Client: The target is a bacterial plasmid stabilization protein: MARHKLEISRTAERQLRKLPADDRRRVARAMVALGDEPHPPGSRKLTGYDDVFRVRVGVYRIIYSVASRTLVIIILKIGHRKDIYR

The starting binder is a nanobody, numbered sequentially along its chain: EVQVVESGGGLVQPGGSLRLSCAASGFTFDSRVVGMGWYRQAPGNQHERVAIILLESLKFYPDSVKGRFTISRDNAKNTGYLQMNSLKSEDTAVYYCATLRKDDSGKRGYYWGQGTQVTVSS

The two are predicted to dock like this:
């Protein structure tokens, strides 16, 4: 089975670098796992978007898009659940 | 032009070790290289990611190679590496390096090598 390529936006890269070390590792692990399974249990489509999703990792959210035609996962945003929707 | 070239493959007996190299040409391994991964493909199989390093330090491996393979990058040498220990016949494959880097405008691109053959056989 072909695996999705993992891309990370400039915004998401910056946000990942700012996380505390243990949280950064956990969130990064979840990002890598999206390349293997882009729709894990608990992933939800964002209202108003056809190809944008979110998944929870503890108190954090990963916002990502799935380009099914090109098999690419783009990590768009990472943030604390209380901050990511503002 | 921007490319990566894998090297270090070869024939090795079970239990042996190899170190693969991923040499960058036309760019440098600096902060613009936000990710690097090693993938392998055996005949009749799909590509399998066997290692990925994100943000220069966050390393991840599937269970099939965890504890045996180590990914690293050496920015001074413009080279990434895959150290493969305790090799098994199941590790026989063509190994590819893929890098995710930003260009001068901040736009991201993938750069894949041509692959290097690893054969583990008695």
């Amino acid at each position: 089975m072909a695996r999705h390529k993992l891309e990370i936006s400039r915004t998401a890269e910056r946000q990942l670098r700012k996380l505390p070390a243990d949280d950064r590792r956990r969130v990064a692990r979840a990002m890598v796992a999206l390349g293997d399974e882009p729709h894990p249990p608990g992933s939800r489509k964002l209202t108003g978007y056809d190809d944008v999703f979110r998944v929870r990792v503890g108190v954090y959210r990963i916002i990502y898009s799935v380009a099914s035609r090109t098999l690419v996962i783009i990590i768009l945003k990472i943030g604390h659940r209380k901050d990511i929707y503002r | 032009e921007v490319q990566v070239v894998e090297s270090g493959g070869g024939l090795v007996q079970p239990g042996g070790s190899l170190r693969l190299s991923c040499a960058a040409s036309g760019f440098t391994f600096d902060s613009r290289v936000v990710g690097m991964g090693w993938y392998r493909q055996a005949p009749g199989n799909q590509h399998e990611r066997v290692a990925i390093i994100l943000l220069e330090s966050l390393k991840f491996y599937p269970d099939s190679v965890k504890g045996r393979f180590t990914i690293s990058r050496d920015n001074a040498k413009n080279t990434g590496y895959l150290q493969m220990n305790s090799l098994k016949s199941e590790d026989t494959a063509v190994y590819y390096c893929a890098t995710l880097r930003k260009d001068d405008s901040g736009k991201r691109g993938y750069y894949w090598g041509q692959g290097t053959q690893v054969t583990v056989s008695s």

Consultant: Every structure and change in binding I describe is a prediction, not a measurement.

Client: If the first candidate carries Val34Ser in the binder, what outcome do you anticipate?

Consultant: A predicted decline. Val34, in CDR1, rests against the target's Glu13, and with serine there is no reliable bound pose. The smaller, polar side chain probably gives up useful nonpolar contact, so valine stays.

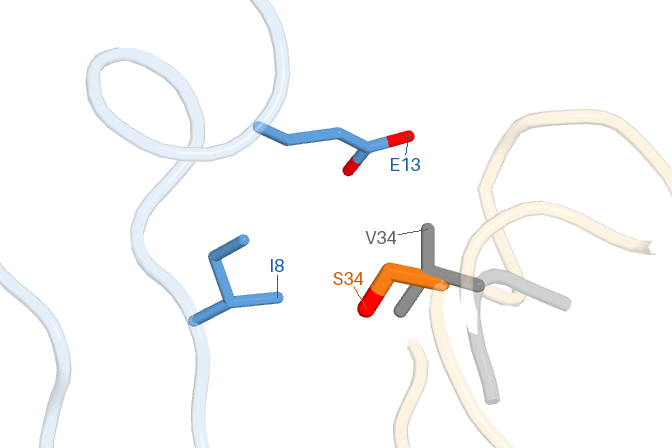
Val34Ser near target Ile8 and Glu13, with the old side chain gray, the new one orange and target residues blue. Throughout, dashed lines are the polar contacts of just the one model drawn; some don't hold up in repeat predictions, and the text doesn't count them.

Client: Can Asp30Asn be regarded as beneficial for engaging the target?

Consultant: No, it is predicted to be inconsequential. Neither side chain makes lasting contact with the target from this CDR1 position, which may be why removing the charge matters little. The substitution is not carried forward.

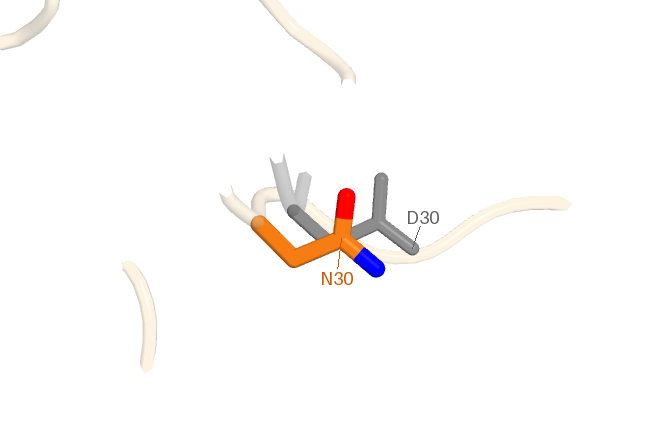
Asp30Asn, with no target residue close enough to be drawn.

Client: Give me a call on Phe60Trp: keep, cut or indifferent?

Consultant: Cut; predicted binding worsens greatly. Phe60, in CDR2, lies against Ala28, Arg29 and Val32 on a target helix. The tryptophan variant cannot be placed with confidence, suggesting that its larger ring system does not fit there.

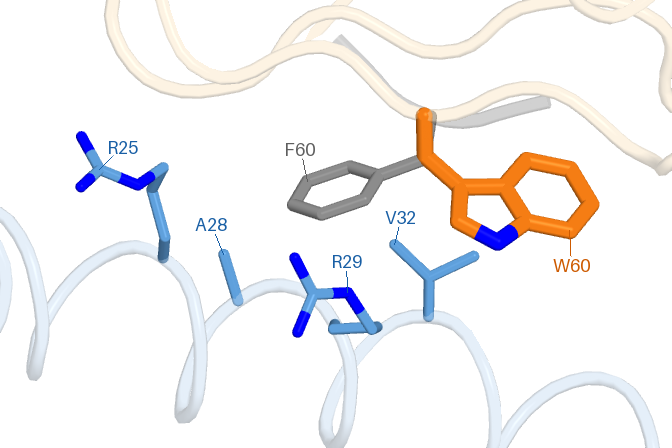
Phe60Trp beside target Arg25, Ala28, Arg29 and Val32.

Client: True or false: Arg108Gln binds less tightly than the best design so far.

Consultant: False; computed binding is roughly equal. Arg108, in CDR3, touches the target's Ile8, Ser9 and Arg10, hydrogen bonds to the Ile8 backbone and forms a salt bridge with Glu13. Glutamine keeps only the hydrogen bond but adds contact with target Glu7, while binder Tyr110 reaches target Leu6. These gains may offset the losses. Arginine stays.

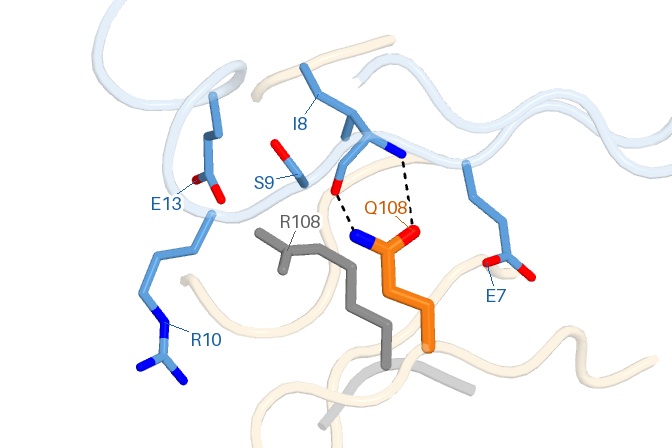
Arg108Gln with target Glu7, Ile8, Ser9, Arg10 and Glu13.

Client: Would Leu100Lys hurt the binder's grip?

Consultant: Yes, it is expected to weaken binding. Leu100, in CDR3, sits against the target's Glu7. Lysine might seem a natural partner for glutamate, yet this candidate has no dependable pose. I infer that the site needs leucine's nonpolar bulk more than an opposite charge.

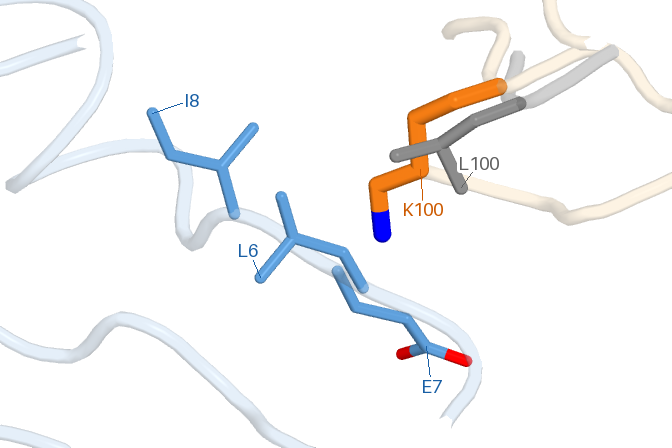
Leu100Lys beside target Leu6, Glu7 and Ile8.

Client: What do you anticipate from Leu55Glu?

Consultant: A large predicted decline. Leu55, in CDR2, nestles against Glu13, Leu16 and Arg17 on a target helix, and glutamate leaves no convincing bound arrangement. Partly burying a charge is costly, and the target's Glu13 may repel it as well.

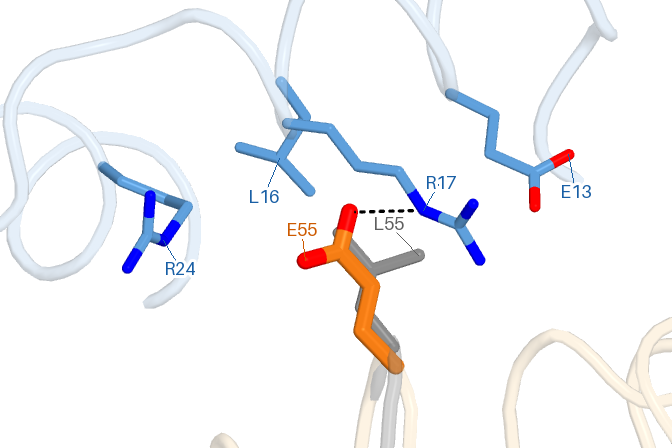
Leu55Glu among target Glu13, Leu16, Arg17 and Arg24.

Client: Can Phe60Tyr be considered beneficial?

Consultant: No, it is predicted to be strongly detrimental. Phenylalanine covers the target's Ala28, Arg29 and Val32, and adding just a hydroxyl leaves the pose uncertain. Together with the tryptophan result, this suggests a snug site with little room for extra size or polarity.

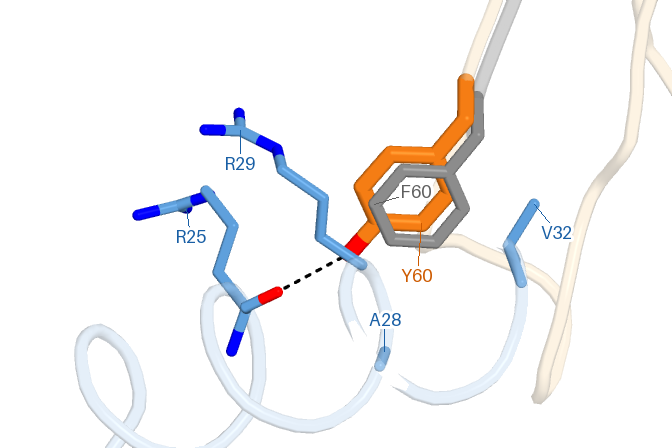
Phe60Tyr beside target Arg25, Ala28, Arg29 and Val32.

Client: Keep, cut or indifferent on Gly106Tyr?

Consultant: Indifferent; modelled binding is flat. Gly106, in CDR3, only grazes the target's Arg10, and tyrosine finds no steady partner. Elsewhere, binder Val34, Leu55 and Leu100 gain contact with target Ile8, Arg24 and Leu6 respectively, while binder Arg108 lets go of target Ile8 and Ser9. The shifts seem to cancel, and the starting sequence remains the best design so far.

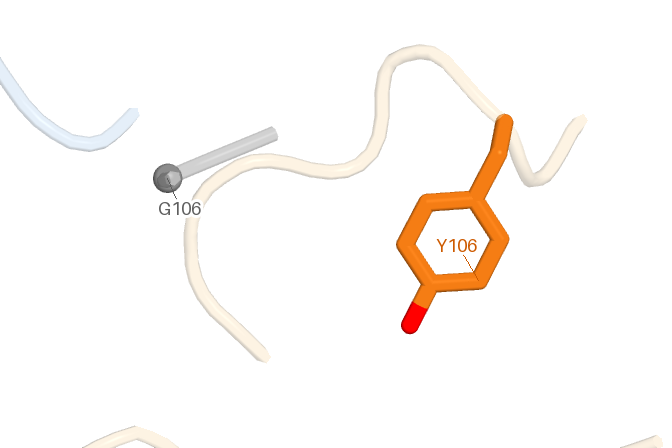
Gly106Tyr, with the old binder laid onto the new pose and no target residue near enough to be drawn.

Client: True or false: Gly35Leu binds less tightly than the best design so far.

Consultant: False; it is predicted to bind more tightly. Gly35, in CDR1, has no stable contact with the target. Leucine reaches Leu6 on a target strand, and binder Tyr110 also gains contact with that residue. The added hydrophobic side chain plausibly fills space that glycine leaves empty. This candidate becomes the best design so far.

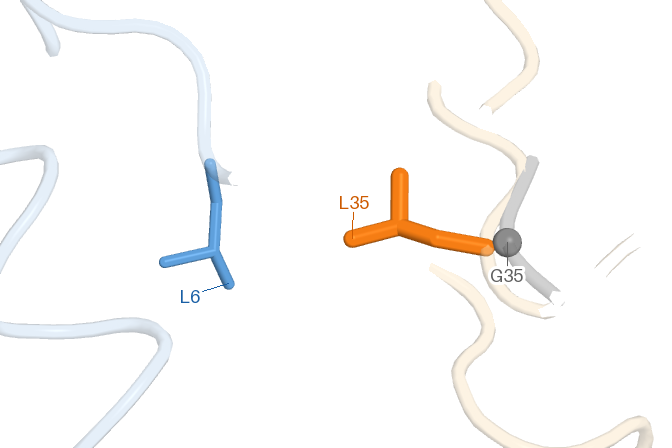
Gly35Leu next to target Leu6.

Client: With Leu35 in the binder, would Tyr110Ala hurt its grip?

Consultant: Yes, computed binding weakens. Tyr110, in CDR3, now lies along the target's Lys5, Leu6 and Glu7 and hydrogen bonds to the Leu6 backbone. Alanine merely brushes Lys5 and Glu7, and binder Leu58 loses touch with target Arg25. A methyl group seems too small to cover this strand.

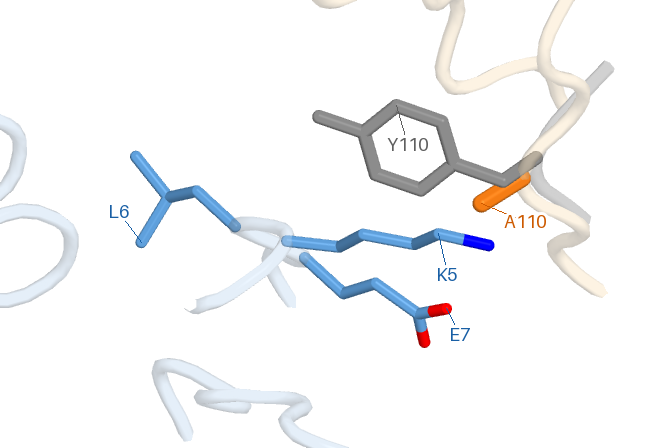
Tyr110Ala along target Lys5, Leu6 and Glu7.

Client: What would you anticipate from Val34Ser on this background?

Consultant: A predicted decline again. Valine's packing against target Glu13 gives way to faint contact with Ile8 and Glu13. Binder Arg49 gains a hydrogen bond to the backbone of target Val32, but binder Arg108 loses its bond to target Ile8, and binder Leu58 leaves target Arg25. The neighboring leucine apparently cannot make up for the missing valine.

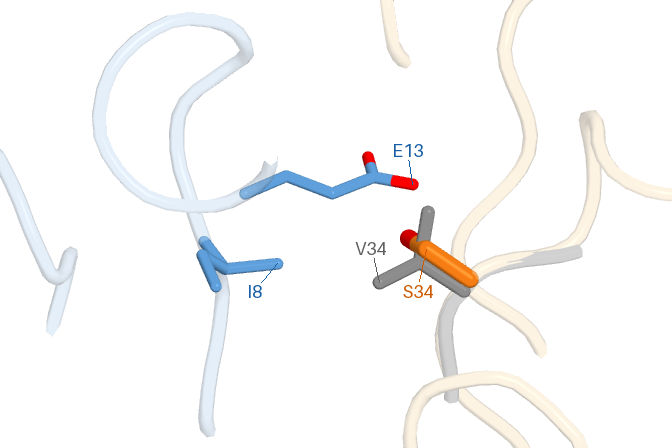
Val34Ser near target Ile8 and Glu13.

Client: Can Val34His be regarded as beneficial?

Consultant: No, the prediction is that it does great harm. Where valine fits against the target's Glu13, histidine yields no trustworthy pose. Since small, polar serine also does poorly, the position seems to prefer something both compact and nonpolar.

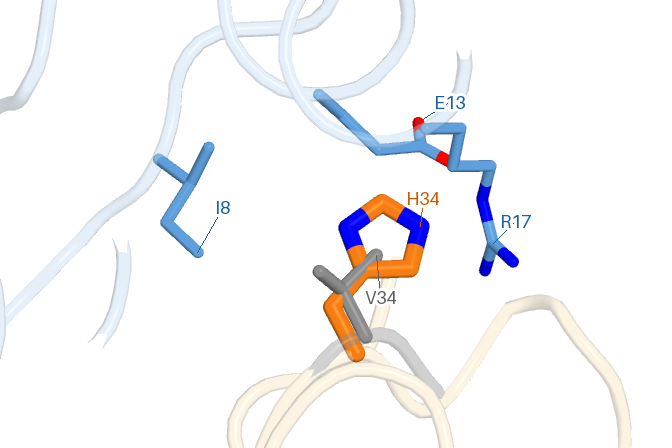
Val34His near target Ile8, Glu13 and Arg17.

Client: What is your call on Tyr110Phe: keep, cut or indifferent?

Consultant: Indifferent; predicted binding holds level. Phenylalanine still lies against target Lys5 and Glu7, though the packing and hydrogen bond with Leu6 disappear. The backbone of binder Ser31 gains a hydrogen bond to target Arg17, while binder Leu58 loses target Arg25. Set beside alanine, this suggests that the ring matters more than the hydroxyl. Tyrosine stays.

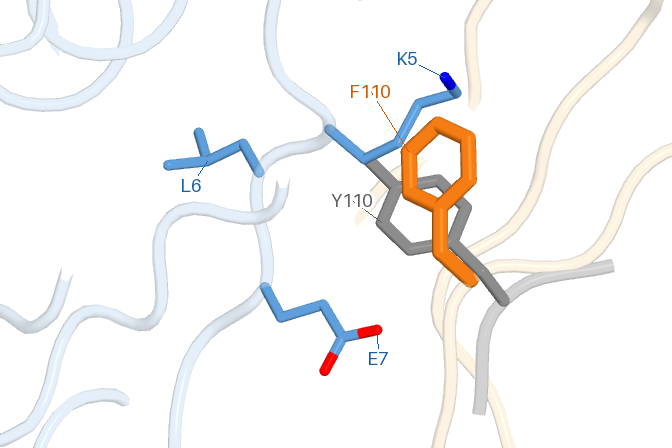
Tyr110Phe along target Lys5, Leu6 and Glu7.

Client: True or false: Leu54Ile binds less tightly than the best design so far.

Consultant: False; modelled binding is tighter. Leu54, in CDR2, presses on the target's Ala28, whereas isoleucine lightly skims Leu6, Leu16, Ala28, Met31 and Val32. Binder Glu56 also gains a salt bridge with target Arg17. Branching closer to the backbone may suit this hydrophobic patch or reposition the loop, though such light contacts do not settle the reason. Leu54Ile is carried forward with Gly35Leu.

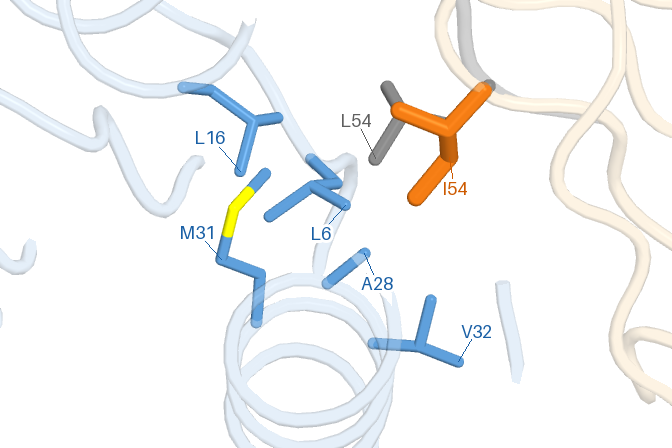
Leu54Ile among target Leu6, Leu16, Ala28, Met31 and Val32.

Client: Would Lys102Phe hurt the binder's hold on the target?

Consultant: No, it is expected to improve it. Lys102, in CDR3, forms a salt bridge with the target's Glu13, while phenylalanine lies against Ser9 and Arg10 instead. Binder Leu35 shifts from target Leu6 to Glu7 and Ile8, and the backbone of binder Ser31 bonds to target Arg17. Meanwhile binder Ile52 loses target Val32, and binder Arg108 loses its hydrogen bond to target Ile8.

Salt bridges compete with water, so a ring covering the surface may be worth more here. Gly35Leu + Leu54Ile + Lys102Phe is now the best design so far.

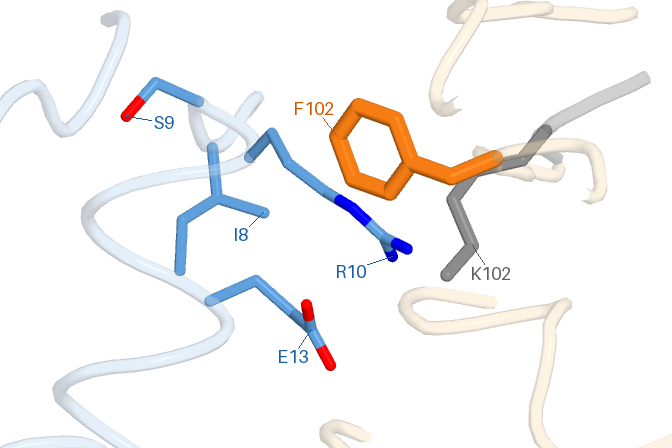
Lys102Phe with target Ile8, Ser9, Arg10 and Glu13.

Client: If Leu55Glu goes into that design, what do you anticipate?

Consultant: A steep predicted decline, as before. Glutamate keeps leucine's contacts with target Leu16 and Arg17 and even forms salt bridges with Arg17 and Arg24, with some packing gained elsewhere. However, it sits close to the target's negative Glu13. That repulsion and the cost of shedding water probably outweigh the gains.

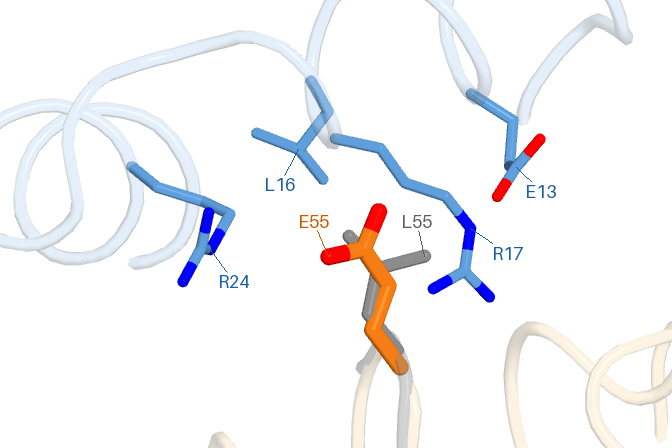
Leu55Glu among target Glu13, Leu16, Arg17 and Arg24.

Client: Can Val34Tyr be counted as beneficial?

Consultant: No, predicted binding is far worse. Tyrosine touches target Glu13 as valine does, and binder Leu55 and Tyr110 gain contact with target Glu13 and Lys5 respectively, so the contacts do not explain the drop. Strain from fitting a large ring is possible, consistent with a preference for a compact, nonpolar residue.

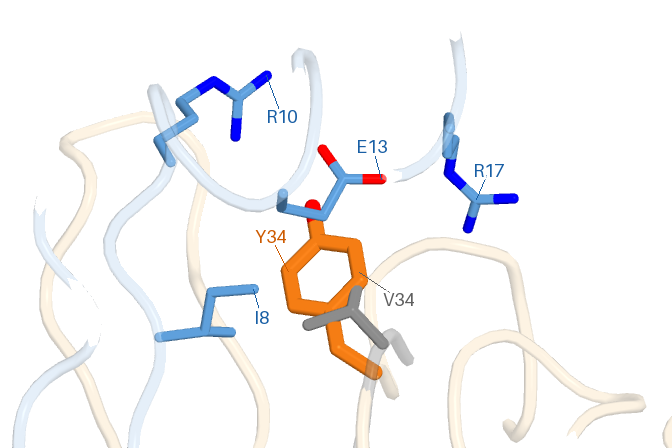
Val34Tyr near target Ile8, Arg10, Glu13 and Arg17.

Client: Which design is best overall?

Consultant: Gly35Leu + Leu54Ile + Lys102Phe, which is predicted to bind far better than the start and has a confidently modelled interface. Its sequence is: EVQVVESGGGLVQPGGSLRLSCAASGFTFDSRVVLMGWYRQAPGNQHERVAIIILESLKFYPDSVKGRFTISRDNAKNTGYLQMNSLKSEDTAVYYCATLRFDDSGKRGYYWGQGTQVTVSS

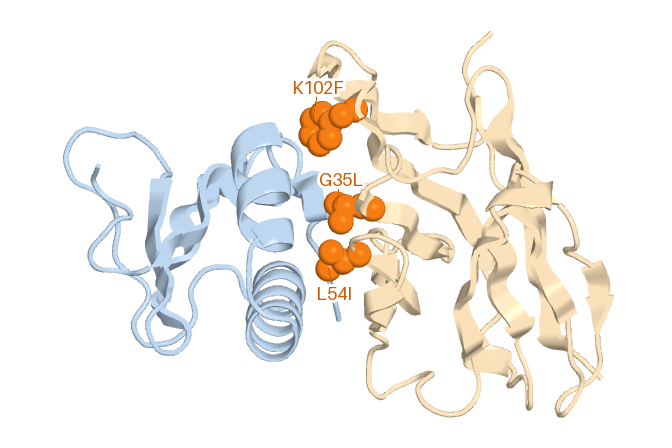
The whole final complex, with the target pale blue, the binder pale orange and the side chains that differ from the start as orange spheres.

Client: What does this target want from a binder?

Consultant: The predictions favor well-fitted nonpolar side chains, even beside charged target residues. Against the target's helices, they favor the binder's compact Val34 at Glu13, Leu55 at Leu16 and Arg17, and Phe60 over Ala28, Arg29 and Val32, with isoleucine preferred to leucine at binder position 54. Along the target's stretch from Glu7 to Arg10, they favor leucines at binder positions 35 and 100, phenylalanine at 102 and an aromatic ring at 110.

Binder positions 30, 106 and 108 tolerate the substitutions tried, without gain. The framework also contributes modelled contacts, including binder Arg49 with target Asp36 and binder Trp112 with target Lys5, though no candidate tests their importance.

The predictions argue against glutamate at binder position 55, lysine at 100, a larger ring at 60, polar or bulky residues at 34, and trimming 110 to alanine. At this site, a chance to form a salt bridge is a poor reason to give up good hydrophobic packing.